# A nanobody against an acyl carrier protein

The binder covers a largely helical, acidic face of an acyl carrier protein from Streptosporangiaceae. Aspartates and glutamates lie around an exposed leucine and tyrosine, and a loop offers backbone groups for hydrogen bonding. All structures and binding effects here are computed estimates that experiments would need to confirm.

Target sequence: MQKFTLDDLKRVVGKCLGASEAAELTEESADTPFEKLGLDSLARYEVVTVIQEELRLPIPDDDVDQMATARMVLDYVNGRLAGVAP

Starting nanobody (VHH): QVQLQESGGGLVQAGGSLRLSCAASGRTDGRLREGWFRKAPGKEREFVAAINLIRGSTYYADSVKGRFAFSRDNAKNTVYLQMNSLKPEDTAVYYCVAIQRPPGSTSNRDYYEYWGQGTQVTVSS

Folding the sequences together gives this model.
Amino acid sequence: MQKFTLDDLKRVVGKCLGASEAAELTEESADTPFEKLGLDSLARYEVVTVIQEELRLPIPDDDVDQMATARMVLDYVNGRLAGVAP
Amino acid sequence: QVQLQESGGGLVQAGGSLRLSCAASGRTDGRLREGWFRKAPGKEREFVAAINLIRGSTYYADSVKGRFAFSRDNAKNTVYLQMNSLKPEDTAVYYCVAIQRPPGSTSNRDYYEYWGQGTQVTVSS
């Protein structure tokens, strides 16, 4: 099954917030907390909601609270996809 | 400057409904998102629901999806949270939040978070 990549996350952030915000996500910033990159307290939940819808992958709210960086989101989503991929 | 005033809380029996309001005063430009968090005694503050004001899309915590609904009155700068099928676990102080870009800012890292003082919702069984 296909991997959810940093480019996929950048696309979703671009859809939710805009190109400037998507540009903050790089391999260099993958471990930087979202709040330092301009992803506010509400934006994180918006991004994850879009991920859930596009991938048809339910993500419990408690799990969203734990994903404070791009790397955490990528690791979480790919771990879930590996578990359900045909 | 932005000030947020919540209202509409109260006591209701399980299965009942309430509508929360959050009226914003002050600067209205640059508003990006508005939403609700809640805090129950002994629990950490948790996300409830929000709206992206640029795209017009709403999003919800899984625990309230299908039961709570957003609406907005642009003329009054007020957002509403319709809460249906209330459960005792919805008991909390509900806080309104607004995310706004500083005037003239071009940095995507610049934003202000404004929080209301909270309104109590109590759902009895």
């Amino acid at each position: 099954m296909q991997k959810f990549t940093l480019d996929d996350l950048k696309r979703v952030v671009g859809k939710c917030l805009g190109a400037s915000e998507a540009a903050e996500l790089t391999e260099e910033s993958a471990d930087t907390p979202f709040e330092k990159l301009g992803l506010d307290s509400l934006a994180r939940y918006e991004v994850v909601t879009v991920i859930q819808e596009e991938l048809r992958l339910p993500i419990p709210d408690d799990d969203v609270d734990q994903m404070a960086t791009a790397r955490m989101v990528l690791d979480y989503v790919n771990g879930r996809l590996a578990g359900v991929a045909p | 400057q932005v000030q947020l005033q919540e209202s509409g809380g109260g006591l209701v029996q399980a299965g009942g409904s309430l509508r929360l309001s959050c009226a914003a005063s002050g600067r209205t430009d640059g508003r990006l998102r508005e939403g609700w968090f809640r805090k129950a005694p002994g629990k950490e503050r948790e996300f409830v629901a929000a709206i992206n004001l640029i795209r017009g899309s709403t999003y919800y915590a899984d625990s309230v999806k299908g039961r709570f609904a957003f609406s907005r009155d642009n003329a009054k700068n007020t957002v509403y949270l319709q809460m249906n099928s209330l459960k005792p676990e919805d008991t909390a102080v509900y806080y309104c939040v607004a995310i706004q870009r500083p005037p003239g800012s071009t940095s995507n890292r610049d934003y202000y978070e404004y929080w209301g003082q909270g309104t109590q919702v109590t759902v009895s069984s």

Numbering runs sequentially along each chain, without an antibody scheme. Initially, the binder's CDR1 meets target D40, CDR2 surrounds target E46, and CDR3 reaches target E21, E24 and S41. Binder framework residues F37 and F47 rest on target L42. Substitutions always refer to the binder, and each mutant is compared with the parent sequence, the best design so far.

## R33M+N52S+S57A+R101F

Per the model, binding after R33M+N52S+S57A+R101F moves sharply downward, and no reliable pose emerges. In the parent sequence, binder R33 and R101 form salt bridges with target D40 and E21, while binder N52 hydrogen-bonds to target E46 and the C16 backbone. Binder S57 only grazes E46. Removing two positive charges and shortening N52 probably costs too much polar pairing.

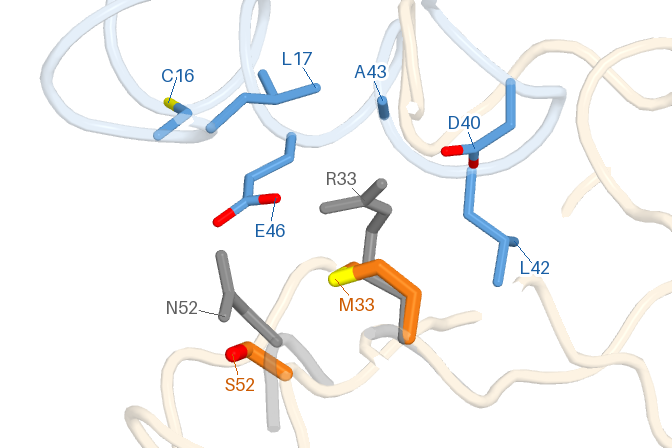
R33M+N52S overlaid on the parent pose near target C16, D40 and E46, with old side chains gray, new ones orange and target residues blue. Here and below, any dashes link polar atoms that lie close in one sampled model; the description keeps to bonds found in a majority of the models.

## I99L+E113G

Predicted binding strength for I99L+E113G seems far lower than for the parent sequence, with no dependable placement. Binder I99 lies against target D40 and L42, and binder E113 hydrogen-bonds to the side chain and backbone of target S41. Glycine relieves a possible repulsion from D40 but has no side chain to hold S41. Leucine's different branching may also matter.

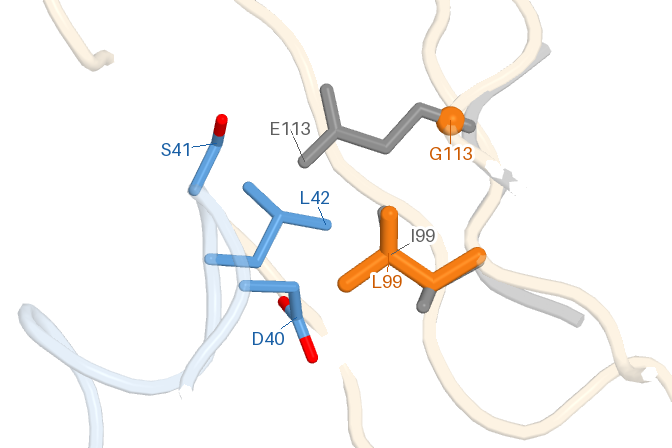
I99L+E113G overlaid on the parent pose beside target D40, S41 and L42.

## A50M+Y59D+N108K+Y111K

For A50M+Y59D+N108K+Y111K, the prediction is a probable severe impairment, and the pose is uncertain. Methionine may crowd target L42, which binder A50 touches. Aspartate replaces a ring lying on target Y45, E46 and T49, putting like charges together. The lysines suit an acidic target in principle, but replace binder N108's hydrogen bonds to target S20 and E24 and binder Y111's packing on target G38 and D40.

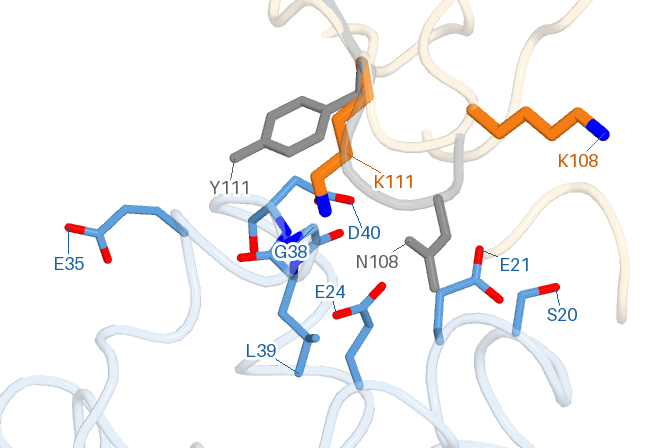
N108K+Y111K overlaid on the parent pose near target S20, E24, G38 and D40.

## R33K+Y59S+R109N+Y111G

Introduce R33K+Y59S+R109N+Y111G and the model gives a steep decline in binding, without a settled pose. Lysine keeps the charge facing target D40, though not arginine's broad hydrogen-bonding head. Asparagine cannot reproduce binder R109's salt bridge with target E24. Losing both tyrosine rings plausibly strips away much of the packing as well.

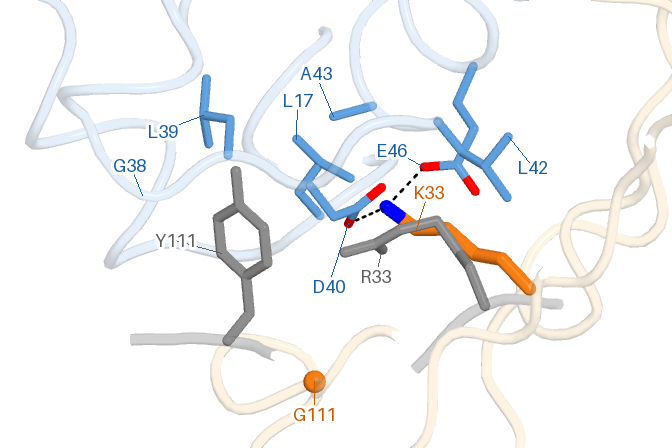
R33K+Y111G with target G38, D40, L42 and A43.

## I54R+N108G

Benchmarked against the parent sequence, I54R+N108G ranks higher for predicted binding. Binder I54 has no steady contact, whereas R54 brushes target L17, which binder R33 now also touches. G108 gives up asparagine's hydrogen bonds to target S20 and E24 and only skims that area. Added positive charge near an acidic surface, or a more accommodating CDR3, could explain the gain, but the contacts do not settle it. Both substitutions enter the parent sequence.

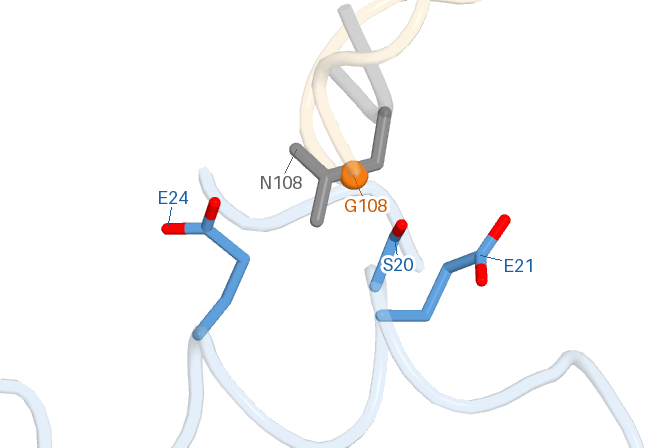
N108G beside target S20, E21 and E24.

## R33F+N52F

The modelled interface of R33F+N52F is likely much worse than that of the parent sequence, and its arrangement is unresolved. Phenylalanine might pack on target L17, L42 and A43 as binder R33 does, but cannot form a salt bridge with target D40. At binder position 52, it cannot hydrogen-bond to target C16 or E46. Two nonpolar rings probably leave those polar groups poorly partnered.

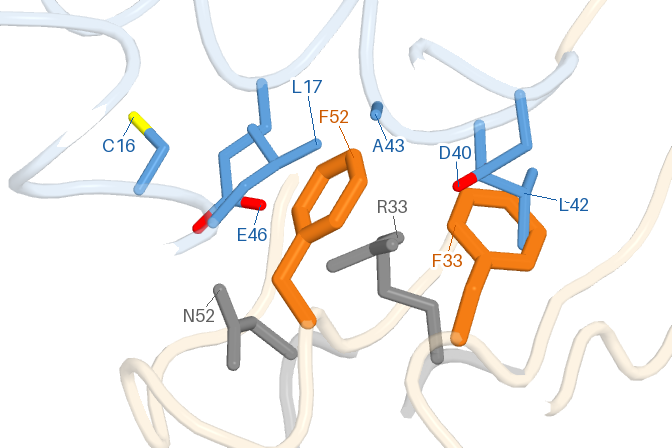
R33F+N52F overlaid on the parent pose near target C16, D40, L42 and E46.

## R33Y+N52R+I99V+Y111K

With R33Y+N52R+I99V+Y111K, computed binding moves far downward, and the model cannot place the binder reliably. Tyrosine drops the salt bridge to target D40. Arginine complements target E46 in charge but may be too long for N52's niche. Valine offers less surface to target D40 and L42, and lysine replaces a tyrosine that now also hydrogen-bonds to the target's E35 backbone.

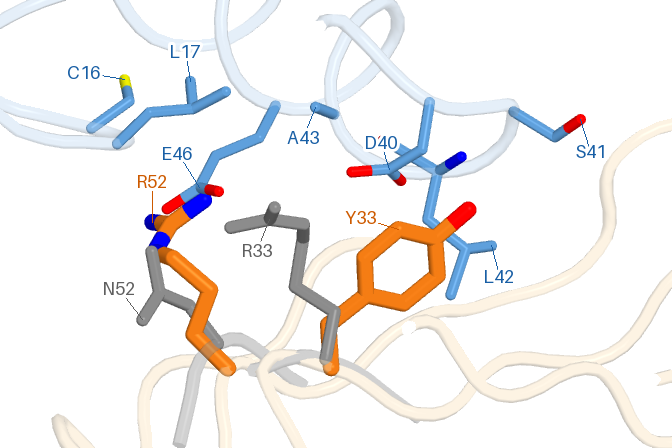
R33Y+N52R overlaid on the parent pose near target C16, D40 and E46.

## R33K+R55Q

Binding for R33K+R55Q seems much weaker in the prediction, which finds no convincing pose. Binder R55 touches target C16 and forms a salt bridge with target E46, despite the nearby positive charge of target K15. Glutamine removes both attraction and repulsion. Losing that bridge, altering the group facing target D40, or both may be responsible.

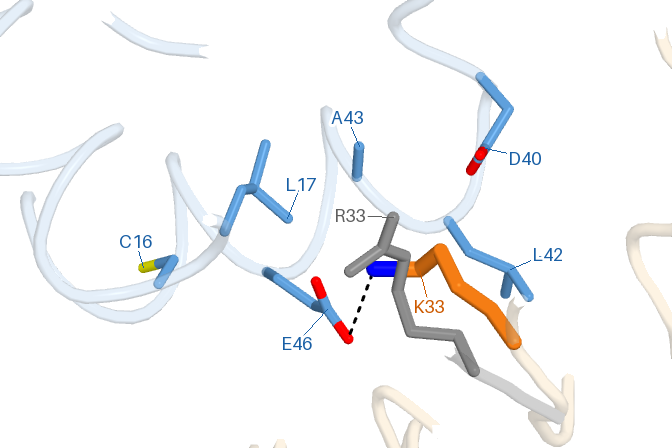
R33K with target L17, D40, L42 and E46.

## L32I+R33H+Y59F+R101K

L32I+R33H+Y59F+R101K is a probable improvement on this target, according to the model. H33 trades arginine's salt bridge for hydrogen bonds to both target D40 and E46, and still touches target L42 and A43. F59 loses the hydroxyl bond to the target's L42 backbone but covers Y45, E46 and T49. K101 keeps the salt bridge to target E21, and I32 makes a marginal new contact with D40.

Elsewhere, binder Y111 gains contact with target L39, binder I99 leaves L42, and binder E113 no longer sits close to D40's charge. Histidine's compact link between two acids is an appealing explanation, but its contribution is not isolated. All four substitutions join the parent sequence.

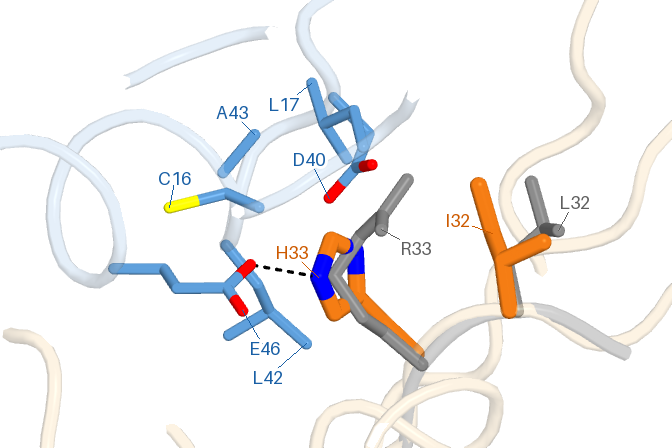
R33H+L32I with target D40, L42, A43 and E46.

## V97A+Y111S

Introduce V97A+Y111S and predicted binding declines heavily, leaving the pose in doubt. Binder V97 touches target L42, while binder Y111 lies along target G38, L39 and D40 and bonds to the E35 backbone. Both replacements are smaller, and serine's hydroxyl probably cannot stand in for one carried on a ring.

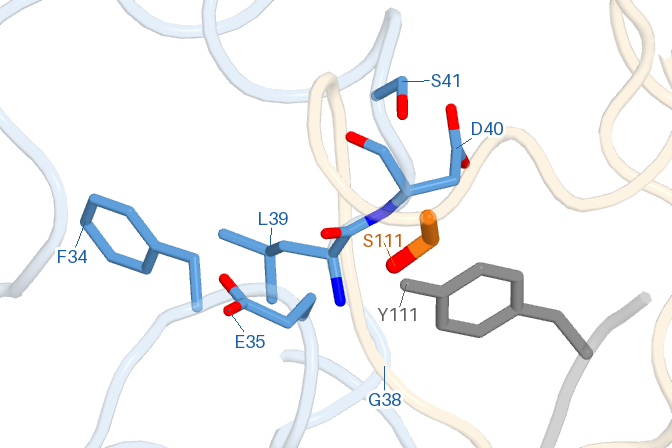
Y111S overlaid on the parent pose near target E35, G38, L39 and D40.

## R54F+E113N

Against the parent sequence, R54F+E113N ranks far lower for computed binding. Binder R54 hydrogen-bonds to the target's L17 backbone in the parent, whereas F54 merely grazes target C16. N113 keeps a bond to the side chain of target S41 but loses the backbone one, and binder Y111 loses its bond to target E35. These missing backbone bonds may together account for the drop.

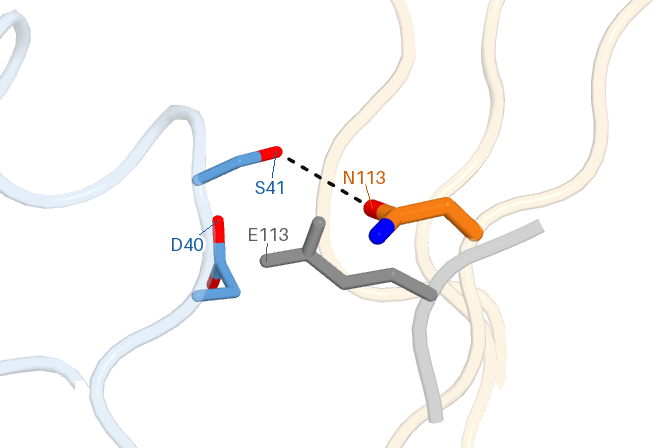
E113N beside target D40 and S41.

## R54I+F59M+R109N+E113Q

The predicted interface for R54I+F59M+R109N+E113Q is likely far poorer than the parent's, with no trustworthy pose. Isoleucine and asparagine remove the arginines that engage the target's L17 backbone and E24. Methionine lacks a flat face for target Y45, and neutral glutamine may accept hydrogen bonds from target S41 less strongly than glutamate.

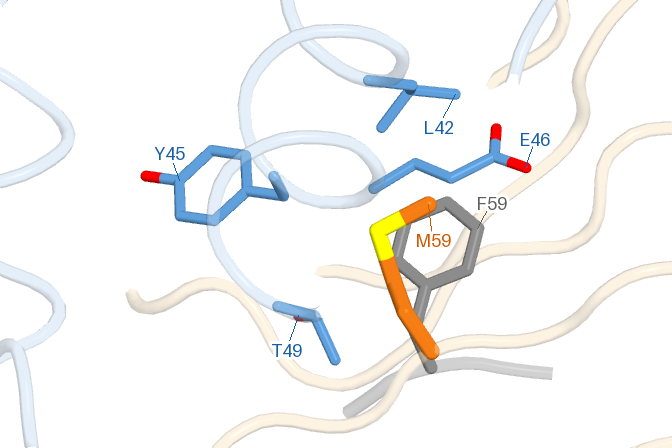
F59M with target L42, Y45, E46 and T49.

## I32K+F59H+S107K+G108N

Per the model, I32K+F59H+S107K+G108N sends binding steeply downward, and the binder finds no clear placement. The lysines replace residues that scarcely reach target D40 and E24, so adding positive charge near acids is not sufficient here. Histidine is smaller and more polar than the ring covering target Y45, and restoring asparagine at binder position 108 may restrict the loop.

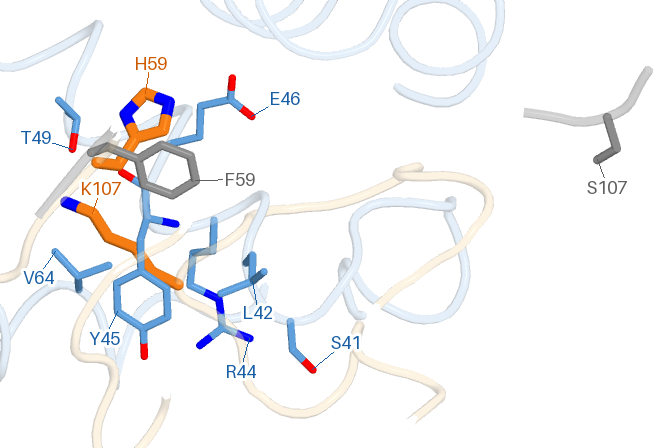
F59H+S107K overlaid on the parent pose, with target Y45, E46 and T49.

## E34W+R54Q+S57G+F59K

Modelled binding for E34W+R54Q+S57G+F59K seems far below the parent's, and the pose is unreliable. Binder E34 and S57 have only glancing contacts with target L42 and E46, so tryptophan might add crowding and glycine unwanted flexibility. Glutamine shortens the side chain reaching target L17, while lysine removes the aromatic cover on target Y45 and T49.

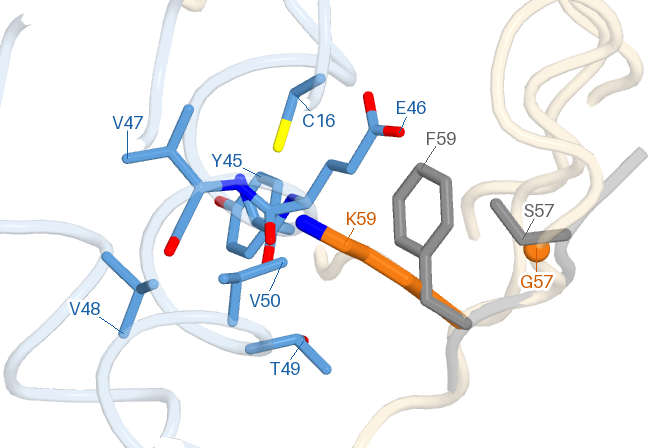
F59K+S57G overlaid on the parent pose near target Y45, E46 and T49.

## H33F+F59L+I99F+G108Y

The model rates H33F+F59L+I99F+G108Y a probable major impairment and leaves its orientation unresolved. F33 cannot make histidine's hydrogen bonds to target D40 and E46, and L59 offers no ring to target Y45. The new rings at binder positions 99 and 108 may be too bulky beside target D40 and E24.

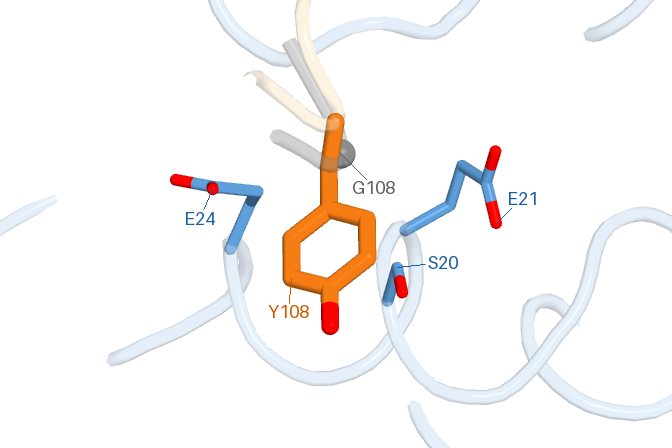
G108Y overlaid on the parent pose beside target S20, E21 and E24.

## I32L+F59Y+K101R+G108S

Introduce I32L+F59Y+K101R+G108S and expected binding falls a long way, with no secure pose. Three substitutions restore starting residues, including a tyrosine that once covered target Y45 and an arginine that paired with target E21. The earlier contacts do not explain the loss. Those residues may suit binder H33 poorly, or even serine may disturb the loop at position 108.

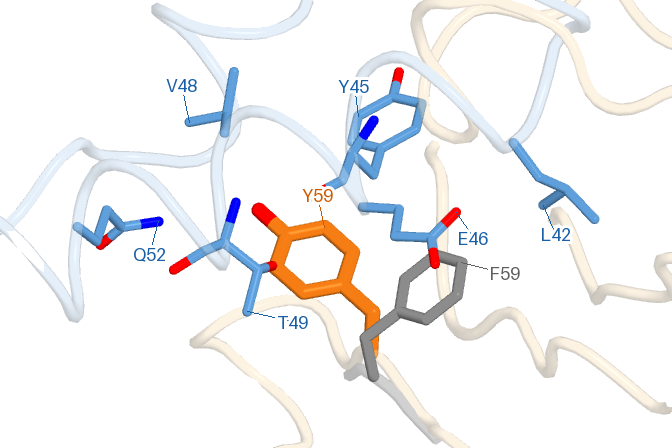
F59Y overlaid on the parent pose near target L42, Y45, E46 and T49.

## I99K+R109K

Compared with the parent sequence, I99K+R109K ranks much lower in the prediction and yields no credible pose. K99 could attract target D40, but puts a charge where isoleucine packs. K109 keeps the charge facing target E24, yet may not reproduce arginine's salt-bridge geometry or its contact with target L37.

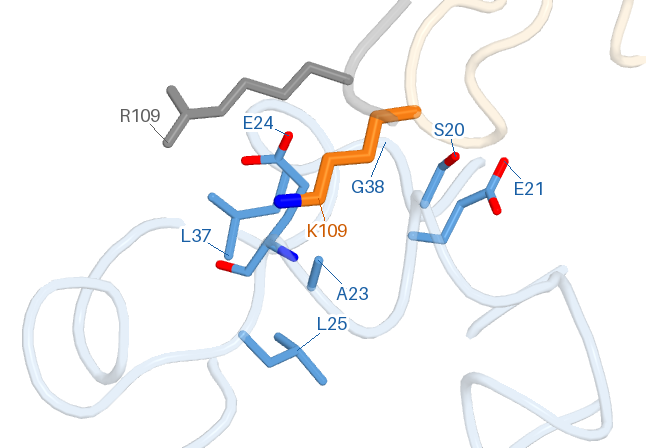
R109K overlaid on the parent pose near target E24 and L37.

## I99Y+S107E+G108V+Y111L

The computed interface for I99Y+S107E+G108V+Y111L is likely worse than the parent's. Y99 adds contact with target L42 and a hydrogen bond to target S41, V108 touches target E24, and binder R54 gains a salt bridge with target E21. However, L111 loses the target's E35 backbone and L39, and E107 has no steady partner. Binder F37 also leaves S41, and binder R109 packs less against E24. The losses apparently outweigh the new contacts.

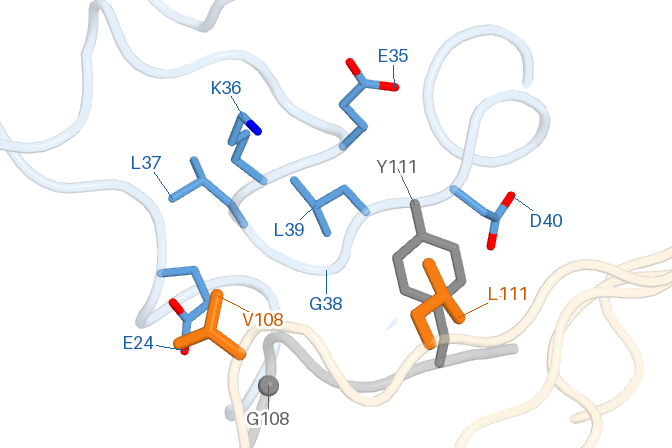
Y111L+G108V with target E24, E35, G38, L39 and D40.

## The resulting design

The best design overall carries L32I+R33H+I54R+Y59F+R101K+N108G. Its predicted binding is far better than that of the starting nanobody, with moderate confidence in the interface.

Final sequence: QVQLQESGGGLVQAGGSLRLSCAASGRTDGRIHEGWFRKAPGKEREFVAAINLRRGSTFYADSVKGRFAFSRDNAKNTVYLQMNSLKPEDTAVYYCVAIQKPPGSTSGRDYYEYWGQGTQVTVSS

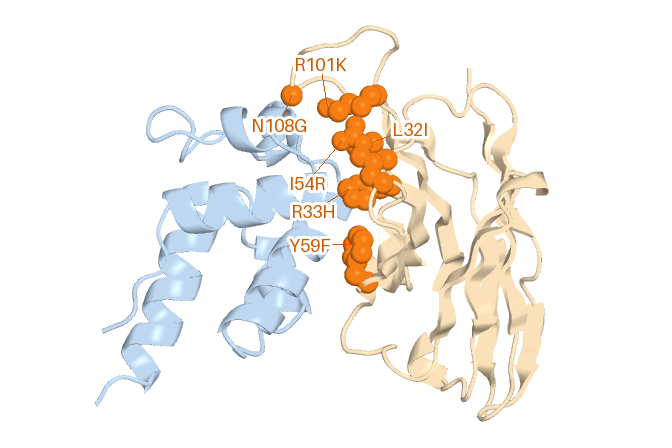
The whole final complex, with the target pale blue, the binder pale orange and side chains that differ from the start as orange spheres.

## What this target wants from a binder

The predictions favor a hydrophobic center ringed by well-placed polar groups. Binder F37, F47, A50 and V97 surround target L42, and phenylalanine at binder position 59 covers target Y45 and T49. Target D40 and E46 take hydrogen-bond donors, with binder H33 reaching both, and binder N52 and R55 also engaging E46.

Farther out, the model favors positive side chains at binder positions 101 and 109 for target E21 and E24, and arginine at 54 for the target's L17 backbone. Along the target's G38 to S41 loop, it favors binder I99 for packing, Y111 for its ring and hydroxyl, and E113 as a hydrogen-bond acceptor. Glycine is the preferred residue at binder position 108.

The predictions argue against nonpolar side chains at binder positions 33 and 52, losing the rings at 59 and 111, removing salt bridges, and adding positive charge without regard to fit. Because every mutant combines substitutions, these preferences remain inferences about individual positions.